Side-chain changes in a minibinder directed at a DUF559 domain-containing protein

The starting design was a 65-residue helical minibinder, modelled with its second and third helices against a largely helical surface of a DUF559 domain-containing protein from Alphaproteobacteria. All structures and binding effects described here were computed, and none was measured.

Target sequence: MRAPVLTQKRARSLRRAMTPPEAALWLRLRARKPGRSTFRRQHAVGPYILDFYCAALRLAVEIDGSTHLSEDAAAHDARRTAWLNAQGIEVIRIPAVDVLRDADTAAEYIWQVAAARLASRAQIP

Starting binder sequence: MSVEELRREIAKIIRRIIRIVRKRGGSPHLLEFLQFVVPKNNSSSDLERLLKRLRRMLEELEREQ

Modelled complex:
Amino acid sequence: MRAPVLTQKRARSLRRAMTPPEAALWLRLRARKPGRSTFRRQHAVGPYILDFYCAALRLAVEIDGSTHLSEDAAAHDARRTAWLNAQGIEVIRIPAVDVLRDADTAAEYIWQVAAARLASRAQIP
Amino acid sequence: MSVEELRREIAKIIRRIIRIVRKRGGSPHLLEFLQFVVPKNNSSSDLERLLKRLRRMLEELEREQ
Repeated sequence: MRAPVLTQKRARSLRRAMTPPEAALWLRLRARKPGRSTFRRQHAVGPYILDFYCAALRLAVEIDGSTHLSEDAAAHDARRTAWLNAQGIEVIRIPAVDVLRDADTAAEYIWQVAAARLASRAQIP
Repeated sequence: MSVEELRREIAKIIRRIIRIVRKRGGSPHLLEFLQFVVPKNNSSSDLERLLKRLRRMLEELEREQ
């Protein structure tokens, strides 16, 4: 499976072509604050590309733009989530409409999940 | 304020904001997600920041009435 030029063009295009909800959420997630972990955009993990990913916490954030799912699409989403969970990656899915309605609250929700996950990892004996 | 007291105050304010948002035909989904995750947060400083933000949000909503 070698298509490095095409794959690279697709990855660059996805990173540069943010949708409005992705752009709004990124503005909040990229804001650096002492003690907060860093998110990356369009991060590849195994066979998947994640909308946002924090490697330090193994926390993925997915913006869900679909308002209706076929059985095939729902099954694919379930296998994607199961595979990511098996790698120790927690996945947050936020509907695009909710991000557009209130990106500040969406970012706060993400940071609350991050804080809970950080606290849990620090307490492992 | 203890972590349990902070969680209780946050839940109370979120419920009030949810009522206002629903009455205005809005979507409370993100606030409902916050209610699920807050009991998992043991950091009083994180919870204090969230409480301050929620209080400001409630004040703004009530002023618009």

On binder helix 2, Leu30 rested against target Asp98, Thr105 and Ala106, while Phe33, Leu34 and Val37 gathered around target Tyr109. From helix 3, Leu50 met target Glu108 and Gln112, and Arg53 lay against target Asp104 and Glu108. Binder Asn41, in the connecting loop, hydrogen-bonded to target Gln112. Each variant was compared with the template, meaning the best design up to that point, which was initially the starting design.

(1) L34I ranked lower than the template. Binder Leu34 had lain against target Tyr109 and Gln112, and the variant could not be placed reliably. Isoleucine branches closer to the backbone than leucine, which may have fitted poorly among the neighboring side chains of this template.

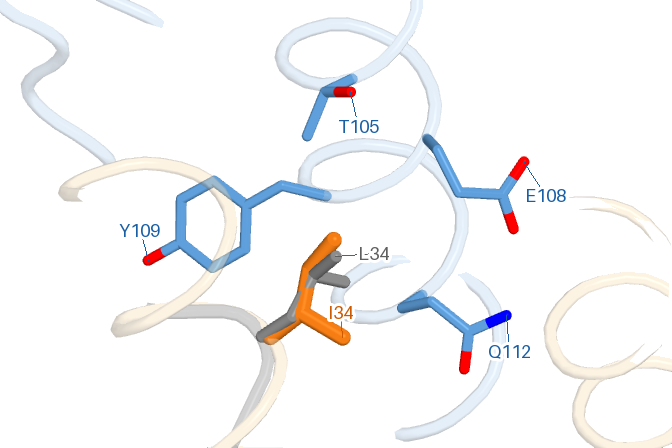
L34I overlaid on the template pose near target Thr105, Glu108, Tyr109 and Gln112, with the old side chain gray, the new one orange and target residues blue. In every panel, a dashed line is a polar contact in that particular model; the discussion ignores those that don't recur across predictions.

(2) S27N, K40Q and L50F together gave a predicted loss. In the template, loop residue Ser27 touched target Arg101, Lys40 reached target Ala116, and Leu50 covered target Glu108 and Gln112. A ring at position 50 could have crowded the interface, but the pose was uncertain and the changes were not separated.

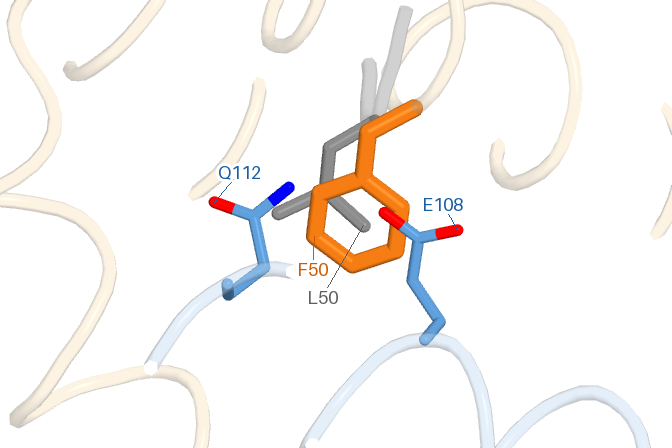
L50F beside target Glu108 and Gln112.

(3) S43D ranked higher and became the template. Neither serine nor aspartate at this loop position kept a steady contact with the target, but binder Asp46 gained a hydrogen bond to target Gln112. The effect was probably indirect: aspartate often stabilizes the start of a helix and may have helped position helix 3.

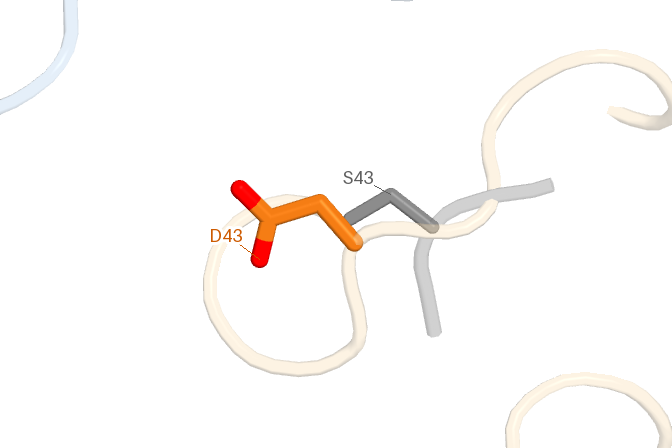
S43D, with no target residue near enough to be drawn.

(4) L47N produced a large predicted loss, with no dependable placement of the binder. Leu47, in helix 3, had only grazed target Gln112, so direct contact explained little. A polar residue that favors helices less may have disturbed the binder's own packing.

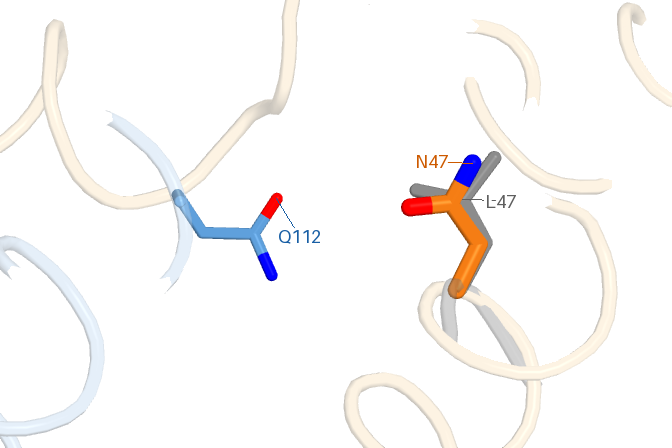
L47N overlaid on the template pose near target Gln112.

(5) H29R was expected to enhance affinity and was carried forward. His29, early in helix 2, had only brushed target Asp98, whereas arginine formed a salt bridge with it and lay against target Pro95. A long, positively charged side chain appeared well suited to reaching this carboxylate.

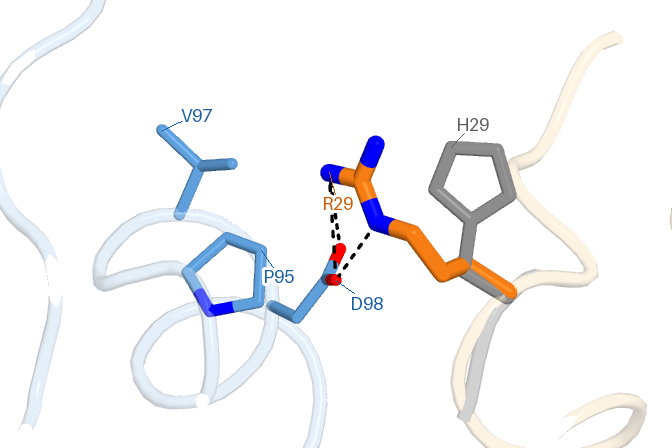
H29R with target Pro95, Val97 and Asp98.

(6) R29K ranked far worse. Lysine preserved the charge but lost both the salt bridge to target Asp98 and the contact with target Pro95, gaining no steady replacement. This suggested that arginine's reach and its flat guanidinium group, which can donate several hydrogen bonds, mattered beyond charge alone.

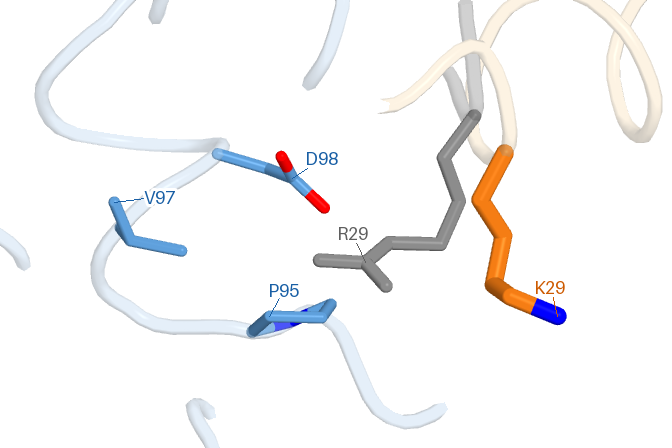
R29K with target Pro95, Val97 and Asp98.

(7) F33S, L47R and R53E in combination were expected to reduce affinity sharply, and no trustworthy pose emerged. Binder Phe33 had contacted target Tyr109, Leu47 had skimmed target Gln112, and Arg53 had lain against target Asp104 while hydrogen-bonding to Thr105. Glutamate near the acidic target residues Asp104 and Glu108 was plausibly repulsive, although its share of the loss was unknown.

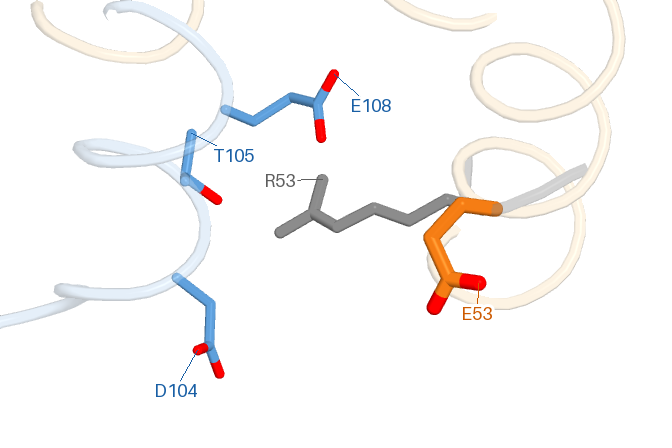
R53E overlaid on the template pose near target Asp104, Thr105 and Glu108.

(8) L30Y, F33Y and R53L together ranked much lower, leaving the binding mode unresolved. Tyrosine may have been too large for the space that Leu30 filled against target Asp98, Thr105 and Ala106. The variant also added a hydroxyl to the ring facing target Tyr109 and removed the side chain that hydrogen-bonded to target Thr105, so no single cause could be assigned.

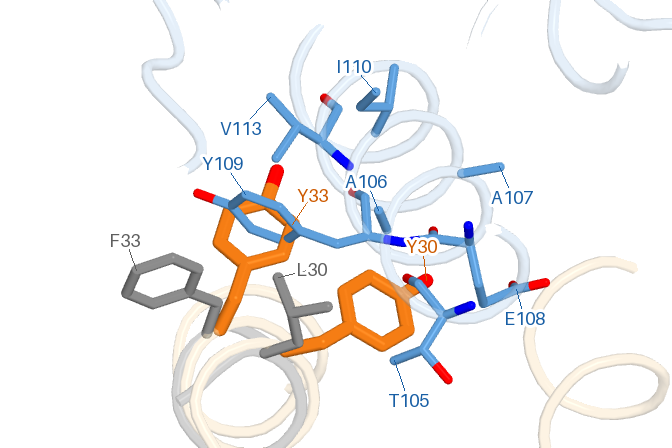
L30Y and F33Y overlaid on the template pose near target Thr105, Ala106, Tyr109 and Val113.

(9) F33K brought a large predicted loss. The aromatic contact between binder Phe33 and target Tyr109 was removed, and the variant had no well-defined pose. In this template, a flexible, charged side chain apparently could not replace the ring.

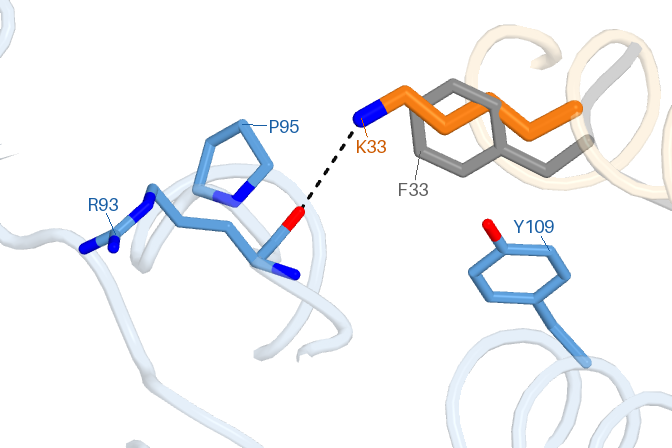
F33K with target Arg93, Pro95 and Tyr109.

(10) R49H ranked worse. Arg49, in helix 3, had formed a salt bridge with target Glu108 while lying close to the like charge of target Arg36. The shorter, mostly neutral histidine made no lasting contact, suggesting that the salt bridge was worth more than relief from the repulsion.

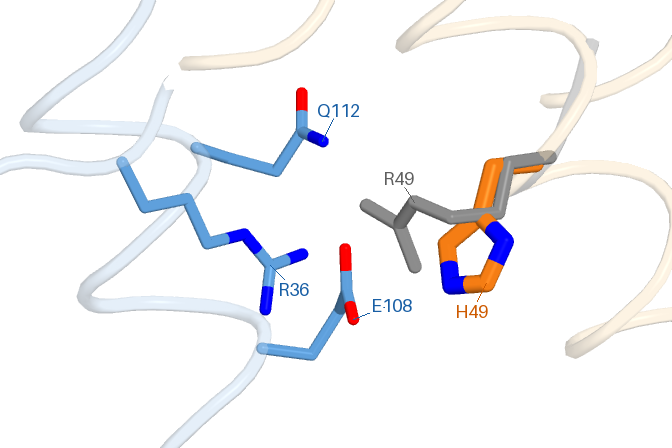
R49H with target Arg36, Glu108 and Gln112.

(11) R29W was expected to reduce affinity greatly. Tryptophan could not reproduce the salt bridge from binder Arg29 to target Asp98, and the binder's position became uncertain. A broad ring that might have covered target Pro95 seemed a poor substitute for the charged pair.

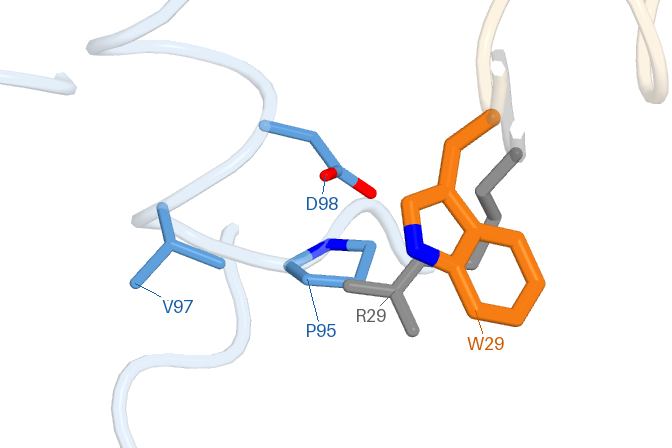
R29W overlaid on the template pose near target Pro95, Val97 and Asp98.

(12) L31F, F33K and L34I together gave a large predicted gain, and this variant became the template. Binder Phe31 settled against target Thr105, whereas Leu31 had had no consistent target contact. Lys33 kept the contact with target Tyr109, presumably through its aliphatic stem, and Ile34 retained target Glu108 and Tyr109 but left Gln112. Binder Arg29 lost target Pro95 and came near the like charge of Arg101. Since F33K and L34I had each ranked lower alone, the new ring may have allowed helix 2 to sit in a way that accommodated them. L31F was never tried alone, so the gain belonged to the combination.

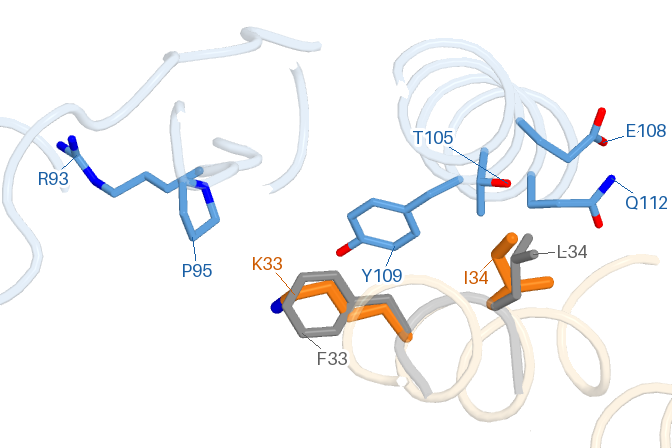
L34I and F33K with target Pro95, Thr105, Glu108, Tyr109 and Gln112.

(13) V38K ranked far lower and yielded no convincing pose. Val38, late in helix 2, had made only marginal contact with target Gln112, which did not account for so large an effect. A long, charged side chain may have disrupted local packing.

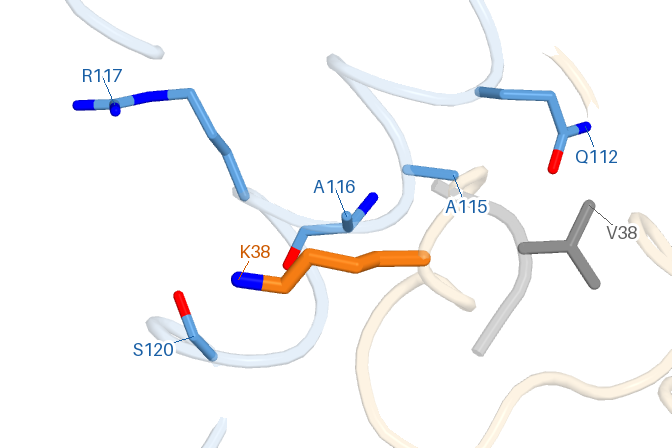
V38K overlaid on the template pose near target Gln112, Ala115 and Ala116.

(14) R49Y led to a large predicted loss. Tyrosine lay against the target's Lys33 and hydrogen-bonded to it, but the salt bridge to target Glu108 disappeared. The new contacts apparently did not compensate, even with the repulsion from target Arg36 removed.

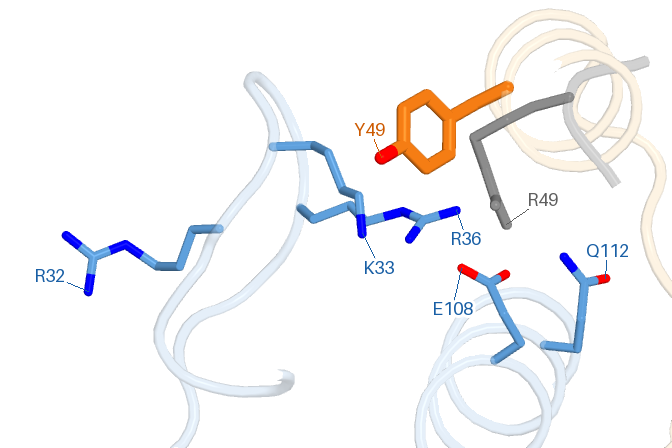
R49Y with target Lys33, Arg36 and Glu108.

(15) S27L, F31W and R49V jointly ranked far worse, and the complex could not be modelled with confidence. Binder Ser27 had only lightly touched target Asp98 and Arg101. Tryptophan may have overfilled the space that Phe31 occupied against target Thr105, and valine could not keep the salt bridge to target Glu108. The individual effects remained unresolved.

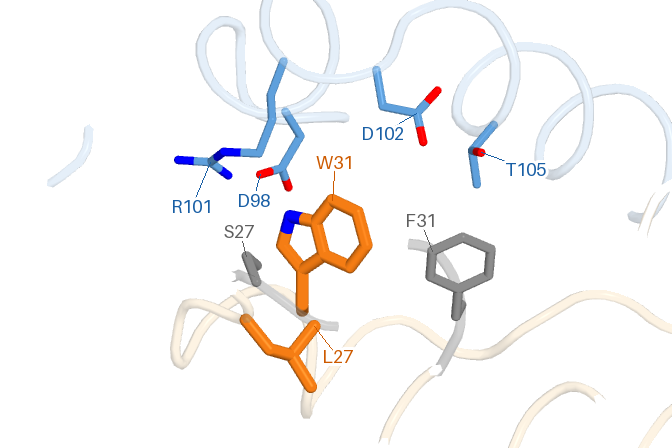
F31W and S27L overlaid on the template pose near target Asp98, Arg101, Asp102 and Thr105.

(16) V37I ranked about level with the template and was not adopted. Isoleucine kept the contacts of Val37 with target Tyr109, Gln112 and Val113 and extended to Ala116. This largely nonpolar patch seemed to accept the extra carbon without rewarding it.

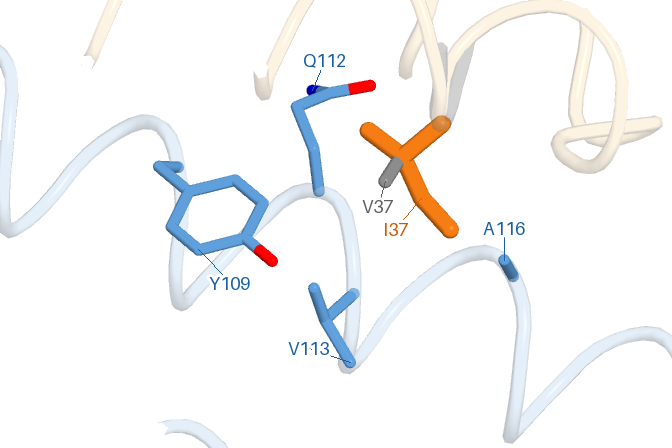
V37I with target Tyr109, Gln112, Val113 and Ala116.

(17) R49K was expected to reduce affinity substantially. Binder Arg49 had paired with target Glu108, and the lysine variant gave no reliable pose despite carrying the same charge. As at position 29, the length and hydrogen-bonding geometry of arginine probably mattered.

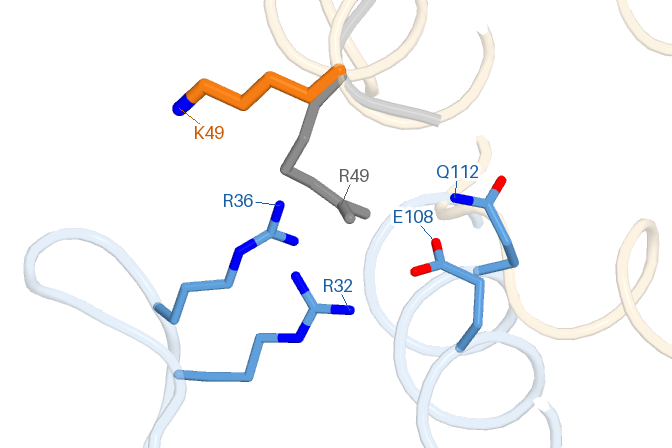
R49K overlaid on the template pose near target Arg32, Arg36, Glu108 and Gln112.

The best design overall was variant 12, which carried H29R, L31F, F33K, L34I and S43D. It ranked far higher than the starting design and had a confidently predicted interface.

Final binder sequence: MSVEELRREIAKIIRRIIRIVRKRGGSPRLFEKIQFVVPKNNDSSDLERLLKRLRRMLEELEREQ

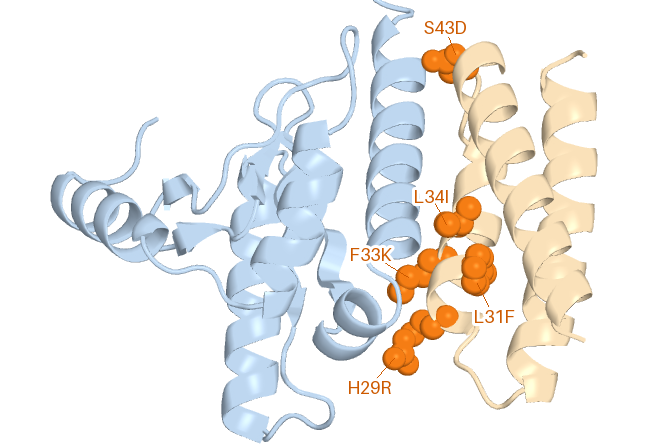
The final complex, with the target pale blue, the binder pale orange and side chains that differ from the start shown as orange spheres.

The predictions favored nonpolar cover for the target helix running from Thr105 to Val113. Binder Leu30 and Phe31 covered Thr105, while Ile34, Lys33 and either valine or isoleucine at position 37 surrounded Tyr109. Lys33 and Ile34 were favored only when introduced together with Phe31. Binder Leu50 lay against target Glu108 and Gln112, and Arg53 against target Asp104 and Glu108.

Around this center, the predictions favored arginine at binder positions 29 and 49, paired with target Asp98 and Glu108, even with like charges nearby. Binder Asn41 and Asp46 supplied hydrogen bonds to target Gln112, Asp46 also formed a salt bridge with target Arg36, and aspartate at position 43 seemed to help indirectly. The predictions argued against lysine or aromatic replacements for Arg29 and Arg49, and against asparagine at 47 or lysine at 38, although those two positions hardly met the target. Larger rings at 30, 31 and 50 and the loss of Arg53 were disfavored less certainly, having been tried only alongside other changes.